The surface this binder covers is a mostly helical patch on an anti-sigma factor antagonist from a Rhodocyclaceae bacterium. Leucines, phenylalanines and other nonpolar residues lie beside a glycine and two serines, with charged side chains nearby. All structures and binding effects here are computed, so experiments might tell a different story.

The target's sequence: MNVSTSTRDTVATIRLQGRFDFSVHREFREAVKSAVSASAVREIEIDLSAVSYMDSSALGMLLLSRENAATERKTVVLVRPAENVRQVLEVANFHKLFTIR

The starting minibinder, 74 residues long: SSSFFDGFSPEEQKKAEKVFKKAVKEIKKKKNLSEEEIYKILDKAGKEAAKEVSGEKFEAAFMAEVFKNFDYLV

Here is the predicted structure of the unmutated complex.
Amino acid sequence: MNVSTSTRDTVATIRLQGRFDFSVHREFREAVKSAVSASAVREIEIDLSAVSYMDSSALGMLLLSRENAATERKTVVLVRPAENVRQVLEVANFHKLFTIR
Amino acid sequence: SSSFFDGFSPEEQKKAEKVFKKAVKEIKKKKNLSEEEIYKILDKAGKEAAKEVSGEKFEAAFMAEVFKNFDYLV
Repeated sequence: MNVSTSTRDTVATIRLQGRFDFSVHREFREAVKSAVSASAVREIEIDLSAVSYMDSSALGMLLLSRENAATERKTVVLVRPAENVRQVLEVANFHKLFTIR
Repeated sequence: SSSFFDGFSPEEQKKAEKVFKKAVKEIKKKKNLSEEEIYKILDKAGKEAAKEVSGEKFEAAFMAEVFKNFDYLV
């Protein structure tokens, strides 16, 4: 599982690769913290295109990232989930909380 | 607000609070637990509570609260 970040203009992108579960919680939290504190950033994209598995720990981390971004008036968007990951997001009603594109 | 349970019934909110507090008491009683062991106690508690109130949404909200507070438990 790898977490990487890049920033272009006002968009920070956090890319996740592999299993999105408890094992990455510190790396993911640090990536979110960095993006939230970056003054030029207005939108944080969580790139799920390389995520093969996602559980309730990951859903919790996403909810927390949304709350943390909101404290700095920034938004979190989920991008490119594969079908299995999209189904997990839908069962948890994340389409009601996040823009998923 | 920090509460991930705002959209849940008062009964579900009380359940989440009670389950979380009980798990925290267990964690503090055992002392010297690793982060993984603390996570497993909290994850088990959330999963058991979610069965009674039905939902992946409840479990996700519970785990958000867990991660929000995690550093205070380790």

The binder's third helix makes most of the contacts, helped by its second helix and N-terminal loop. Each mutant is built from the parent, the best design so far. Mutated residues always belong to the binder, and the partners they touch belong to the target.

The first mutant has leucine in place of Glu35, which forms a salt bridge from the second helix to Arg26, and tyrosine in place of Glu56, which meets Val91 and Ala92 from the third. The prediction is that the pair weakens binding. Leu35 rests against Arg26 and Tyr56 adds Ser56, Leu59 and Val88, but the binder's Phe67 and Phe70 leave Phe22. Extra bulk at one end may unseat the other.

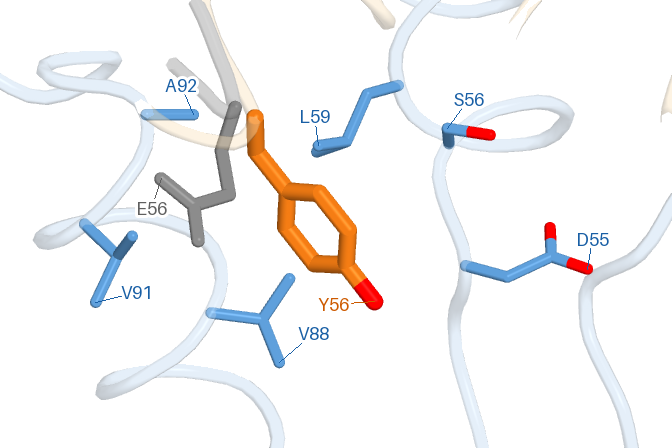
Tyrosine in place of Glu56 near the target's Leu59, Val88 and Val91, with the old side chain gray, the new one orange and target residues blue. Only one of the repeated predictions is pictured each time, with dashes for its possible hydrogen bonds; the discussion ignores those that don't recur across predictions.

Next come asparagine in place of Ser2, a loop residue with no steady partner, and phenylalanine in place of Ala64, which faces Gly60 and Leu63 from the third helix. Should the binder carry both, its affinity is expected to fall. Phe64 touches Leu63, Leu64 and Glu67, while the binder's Phe4 loses the latter two, suggesting that the rings compete for space.

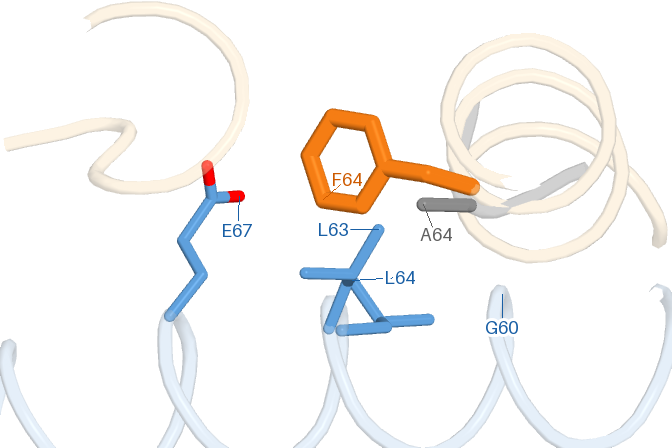
Phenylalanine in place of Ala64, by the target's Gly60, Leu63, Leu64 and Glu67.

Three aromatic positions change together: tryptophan in place of Phe4, which covers Leu63, Leu64 and Glu67; serine in place of Tyr39, which touches Phe22 and hydrogen-bonds to Ser57; and tryptophan in place of Phe67, which sits among Phe22, His25, Ser57 and Met61. Next to the parent, this mutant is predicted to bind far worse. It has no reliable placement on the target, so contacts cannot tell us which mutation is responsible.

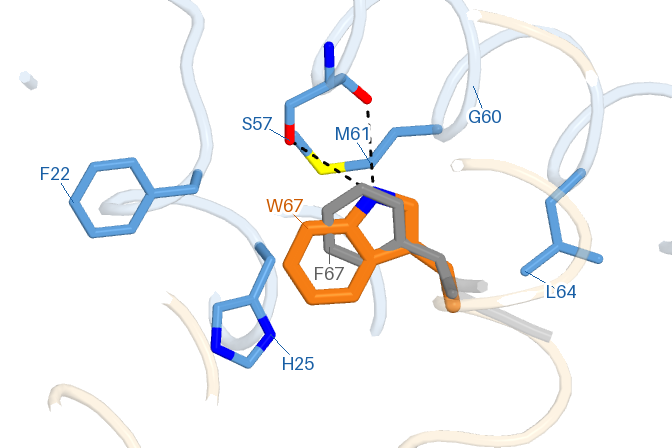
Tryptophan in place of Phe67, with the target's Phe22, His25, Ser57 and Met61.

Another mutant puts aspartate in place of Glu35, Arg26's partner, and isoleucine in place of Val53, a loop residue without steady contact. It also has leucine in place of Met63, which lies over Ser56 and Ser57, and tyrosine in place of Lys68, which touches Leu64 and pairs with Glu67. The forecast is much weaker binding. Asp35 keeps its salt bridge, but Leu63 reaches only Ser56, Tyr68 keeps only Leu64, and the binder's Tyr39 and Lys47 lose their hydrogen bonds. These losses may add up.

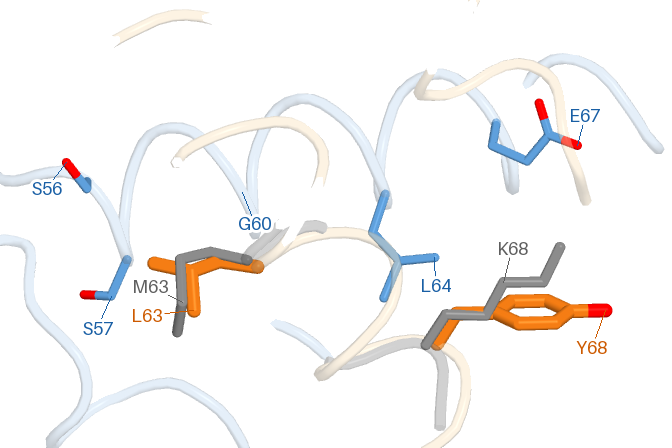
Leucine in place of Met63 and tyrosine in place of Lys68, near the target's Ser56, Ser57, Leu64 and Glu67.

Serine in place of Glu35 shortens and neutralizes the side chain paired with Arg26. With this mutation alone, modelled affinity holds about steady, and the parent stays. Ser35 only grazes Phe22 and Arg26, and the binder's Asp71 also lets go of Arg26. Salt bridges to that arginine seem dispensable, perhaps because water competes well for its charge.

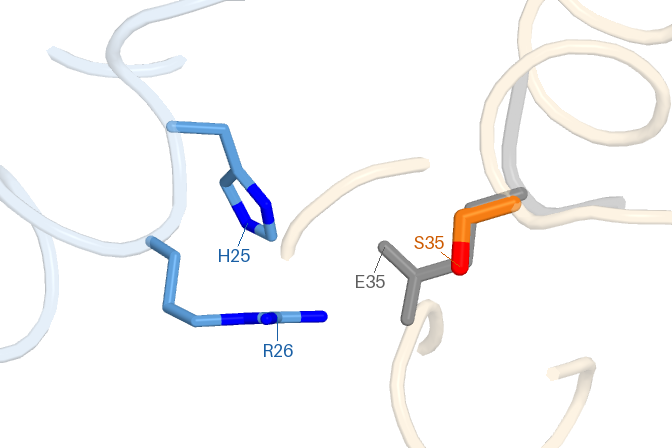
Serine in place of Glu35, beside the target's His25 and Arg26.

Now the loop takes aspartate in place of Ser1, which has no steady partner, and histidine in place of Phe4, over Leu63, Leu64 and Glu67. With them come arginine in place of Tyr39, by Phe22 and Ser57, and serine in place of Ala64, by Gly60 and Leu63. Compared with the parent, computed binding is far worse. His4 hydrogen-bonds to Glu67 but loses Leu64, Arg39 keeps only Phe22, and Ser64 retains alanine's neighbors. Polar groups probably make poor cover for the target's leucines.

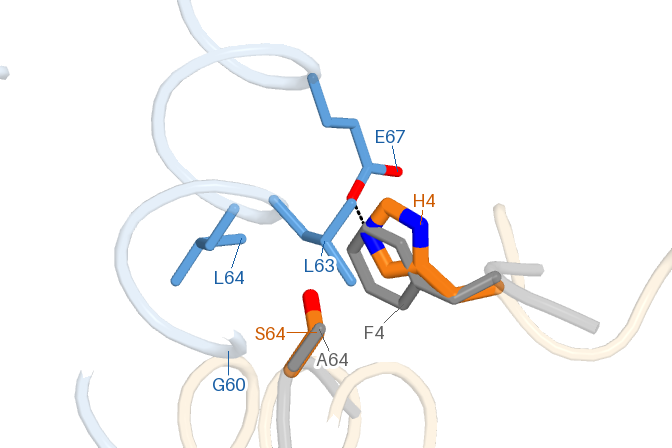
Histidine in place of Phe4 and serine in place of Ala64, with the target's Gly60, Leu63, Leu64 and Glu67.

The next mutations all fall on charged residues: histidine in place of Glu35 (paired with Arg26), aspartate in place of Glu36 (grazing Phe22), glycine in place of Lys68 (on Leu64 and Glu67) and asparagine in place of Asp71 (paired with Arg26 and Arg29). They are predicted to weaken binding greatly. No dependable bound structure emerges. Removing so many charge pairs could be costly, and glycine may loosen the helix.

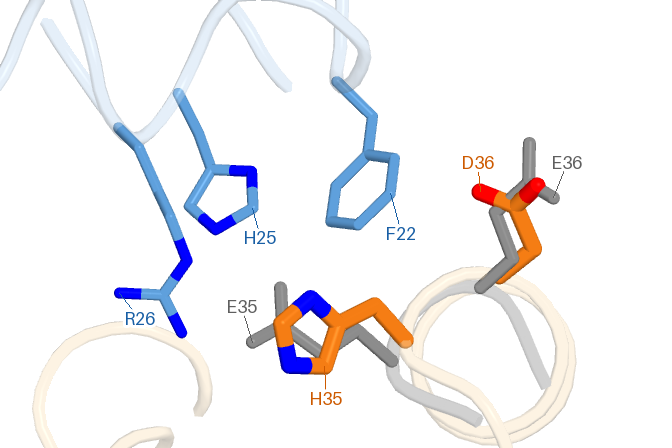
Histidine in place of Glu35 and aspartate in place of Glu36, overlaid on the parent's pose near the target's Phe22, His25 and Arg26.

Leucine in place of Glu35 returns opposite Arg26, now with isoleucine in place of Glu36, at the edge of Phe22; arginine in place of Glu56, on Val91 and Ala92; and tyrosine in place of Phe70, on Phe22 and His25. Should the binder carry all four, its predicted affinity falls. Ile36 settles against Phe22 and Arg56 adds a hydrogen bond to Ser56, but Leu35 merely brushes Phe22 and Tyr70 keeps only His25. Losing ring contact with Phe22 may outweigh the gains.

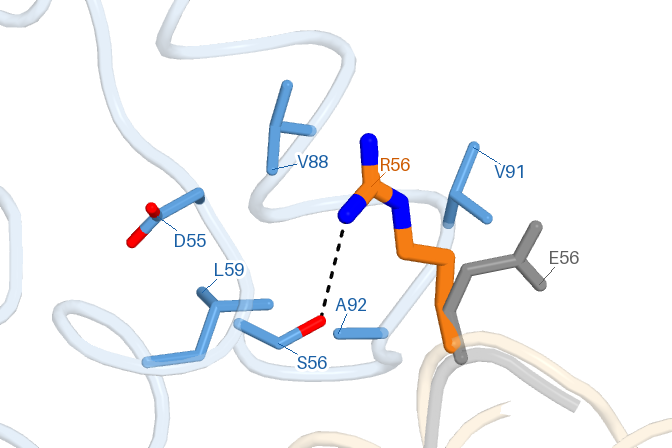
Arginine in place of Glu56, near the target's Ser56, Val91 and Ala92.

Methionine in place of Leu42 alters a second-helix position with no lasting target contact. Next to the parent, this mutant is computed to bind better, and it becomes the new parent. Met42 has no steady partner either, and the binder loses the bonds from Lys47 to Ser56 and from Asp71 to Arg26. Contacts don't explain the gain, though flexible methionine might improve the binder's internal packing.

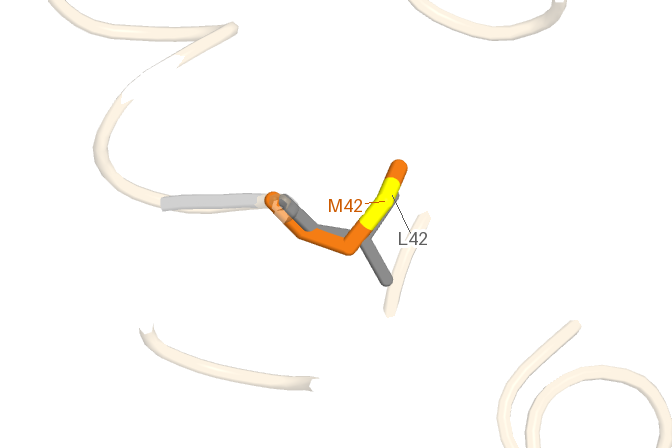
Methionine in place of Leu42, with no target residue close enough to draw.

The third helix then receives alanine in place of Lys57, which skims Ala92 and Asn93, and tryptophan in place of Phe70, on Phe22 and His25. The prediction is stronger binding, and both mutations are kept. Ala57 sits against Ala92, while Trp70 holds the same partners as before. A broader ring or a closer approach by alanine could account for it.

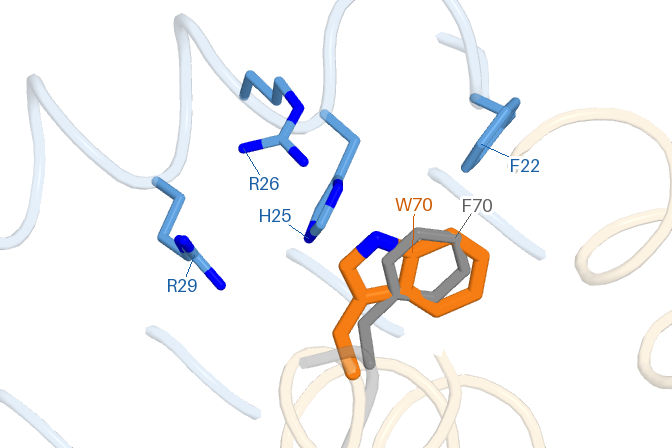
Tryptophan in place of Phe70, with the target's Phe22, His25, Arg26 and Arg29.

The following mutant has proline in place of Ser3, which in this parent hydrogen-bonds to Glu67; histidine in place of Tyr39, by Phe22 and Ser57; alanine in place of Val53, without a steady partner; and glycine in place of Ala64, on Gly60 and Leu63. With these four, affinity is expected to rise, and all carry forward. Pro3 leans on Glu67, His39 preserves tyrosine's contacts, and Gly64 scarcely reaches Gly60. Dropping a methyl group may ease the fit between helices, though no mutation can take sole credit.

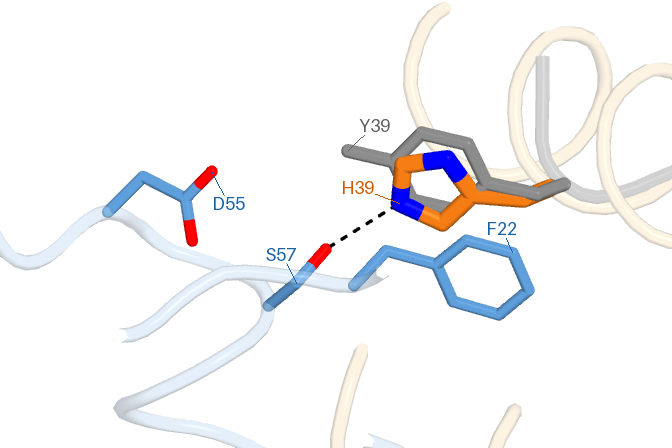
Histidine in place of Tyr39, near the target's Phe22, Asp55 and Ser57.

Glutamine in place of Glu36 removes a charge from a side chain that just brushes Phe22. Modelled against the parent, it binds about equally well and is not adopted. Gln36 makes the same glancing contact, so charge seems to matter little here.

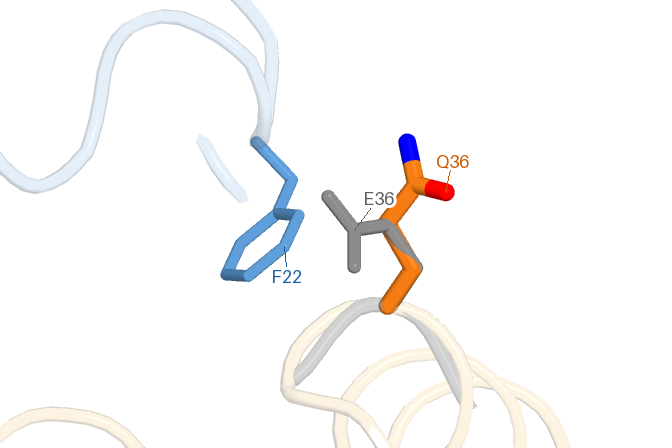
Glutamine in place of Glu36, beside the target's Phe22.

Isoleucine in place of Lys15 and aspartate in place of Lys40 change first- and second-helix residues without steady target contacts. They accompany glutamine in place of Glu59, which touches and hydrogen-bonds to Ser56. The trio is predicted to strengthen binding, giving a new parent. Gln59 keeps those contacts and the other two gain none, while the binder's Lys47 loses its on-and-off bond to Ser56. The contacts offer no clear reason for the improvement.

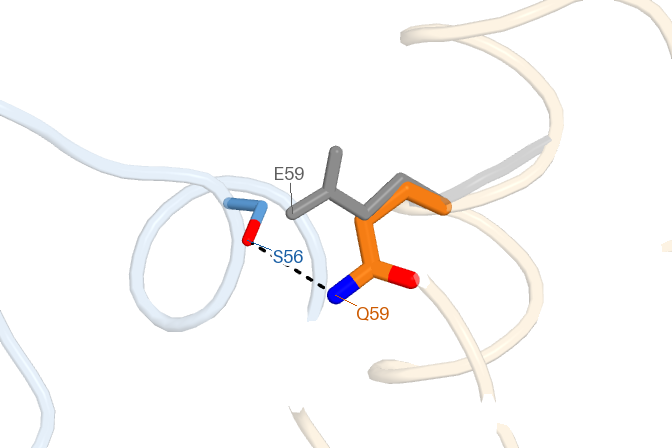
Glutamine in place of Glu59, beside the target's Ser56.

Next are asparagine in place of Pro3, on Glu67; tryptophan in place of Glu35, paired with Arg26; and leucine in place of Ala57, on Ala92. Should the binder take these on, its computed affinity drops. Trp35 lies against Phe22 and Arg26, Leu57 shifts to Phe94, and the binder's Lys68 pairs with Glu67, but Asn3 has no steady partner. The close contacts of proline and alanine may be worth more than their replacements.

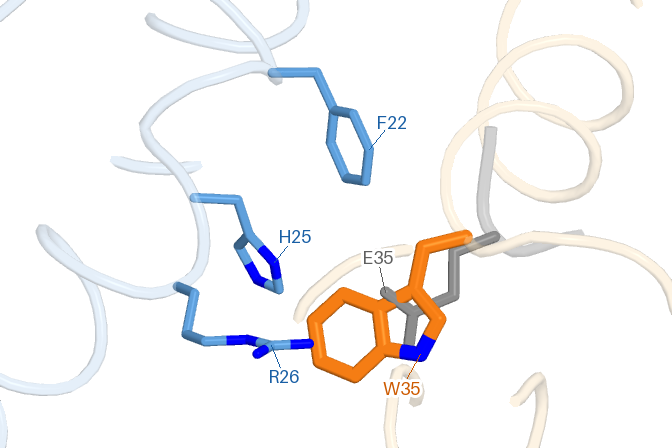
Tryptophan in place of Glu35, with the target's Phe22, His25 and Arg26.

Another combination has arginine in place of Glu36 (grazing Phe22), glutamate in place of Ala57 (on Ala92), phenylalanine in place of Met63 (over Ser56 and Ser57) and serine in place of Gly64 (skimming Gly60). Relative to the parent, it is expected to bind worse. Arg36 stays peripheral, Glu57 hydrogen-bonds to Asn93, and Ser64 to the backbone of Gly60. Phe63 still covers both target serines, but the binder's His39 and Gln59 lose their hydrogen bonds to them, hinting at crowding.

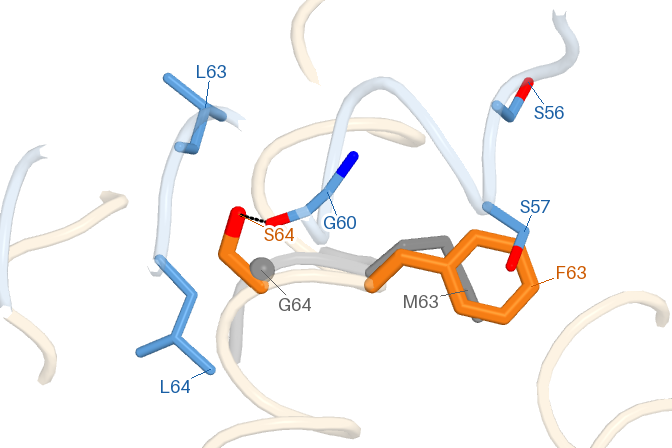
Phenylalanine in place of Met63 and serine in place of Gly64, near the target's Ser56, Ser57, Gly60 and Leu63.

Tyrosine in place of His39 restores the starting residue where histidine touches Phe22 and hydrogen-bonds to Ser57. The forecast is essentially unchanged binding, so histidine stays. Tyr39 touches both partners without the hydrogen bond. This suggests that either ring serves, and that the earlier gain came from histidine's companion mutations.

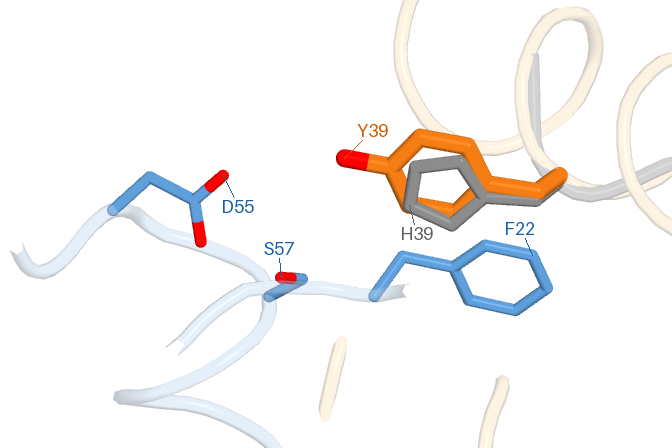
Tyrosine in place of His39, near the target's Phe22, Asp55 and Ser57.

Isoleucine in place of Ala60, which nestles against Leu59 and Phe94, comes with phenylalanine in place of Trp70, on Phe22 and His25. With both present, predicted affinity falls. Phe70 keeps those partners and Ile60 adds Ser56 and Leu63, but the binder's Glu56 leaves Val91, its Ala57 leaves Ala92, and its Gln59 loses the hydrogen bond to Ser56. Despite new contacts elsewhere, branched isoleucine may wedge this end of the helix away, and the smaller ring may also cost something.

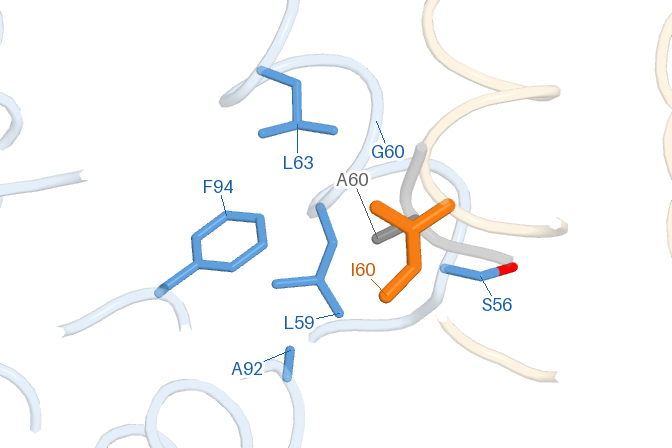
Isoleucine in place of Ala60, among the target's Ser56, Leu59, Leu63 and Phe94.

A further mutant carries isoleucine in place of Glu35 (paired with Arg26), tryptophan in place of His39 (by Phe22 and Ser57), glutamate in place of Ala60 (on Leu59 and Phe94) and alanine in place of Phe67 (among Phe22, His25, Ser57 and Met61). Next to the parent, it is modelled to bind far worse, and its position on the target is too uncertain to read contacts. Burying a charge and removing a central ring are both plausible causes.

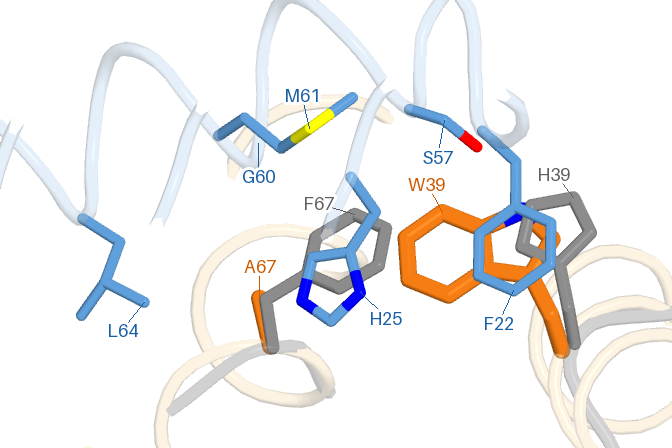
Alanine in place of Phe67 and tryptophan in place of His39, overlaid on the parent's pose near the target's Phe22, His25, Ser57 and Met61.

The best design overall is therefore the parent that acquired Ile15, Asp40 and Gln59, on top of Pro3, His39, Met42, Ala53, Ala57, Gly64 and Trp70. It is predicted to bind far better than the start, with a confidently modelled interface.

Its sequence: SSPFFDGFSPEEQKIAEKVFKKAVKEIKKKKNLSEEEIHDIMDKAGKEAAKEASGEAFQAAFMGEVFKNWDYLV

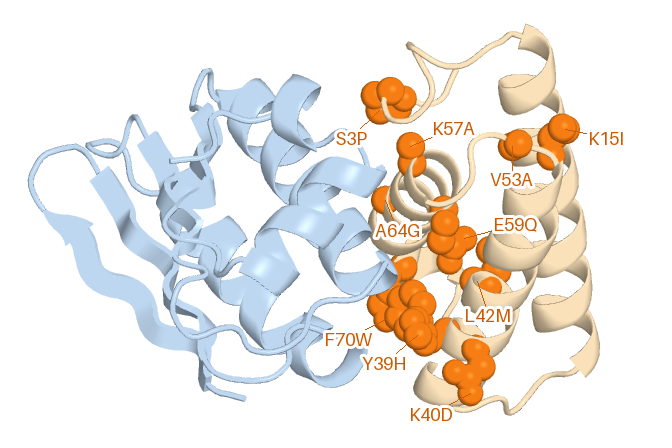
The whole final complex, with the target pale blue, the binder pale orange and side chains that differ from the start as orange spheres.

For this target, the predictions favor a helix that combines aromatic rings with very small residues. The binder's Phe67 and Trp70 cover the target's Phe22 and His25, supported by histidine or tyrosine at binder position 39, while Phe4 covers the target's Leu63 and Leu64. Alanine is favored at binder positions 57 and 60, and glycine or alanine at 64, opposite the target's Gly60. Over the target's serines, the preferred arrangement is flexible Met63 with a hydrogen bond from Gln59.

The predictions argue against enlarging those small residues, replacing Phe67 or Phe4, or stripping several salt bridges at once, although these warnings all come from combined mutations. The best design keeps Asp71 paired with the target's Arg29, whereas the charge at binder position 35 or 36 appears individually expendable. Extra contacts often accompany weaker predicted binding when they displace existing ones, and Met42 suggests that a residue can help without any steady contact with the target.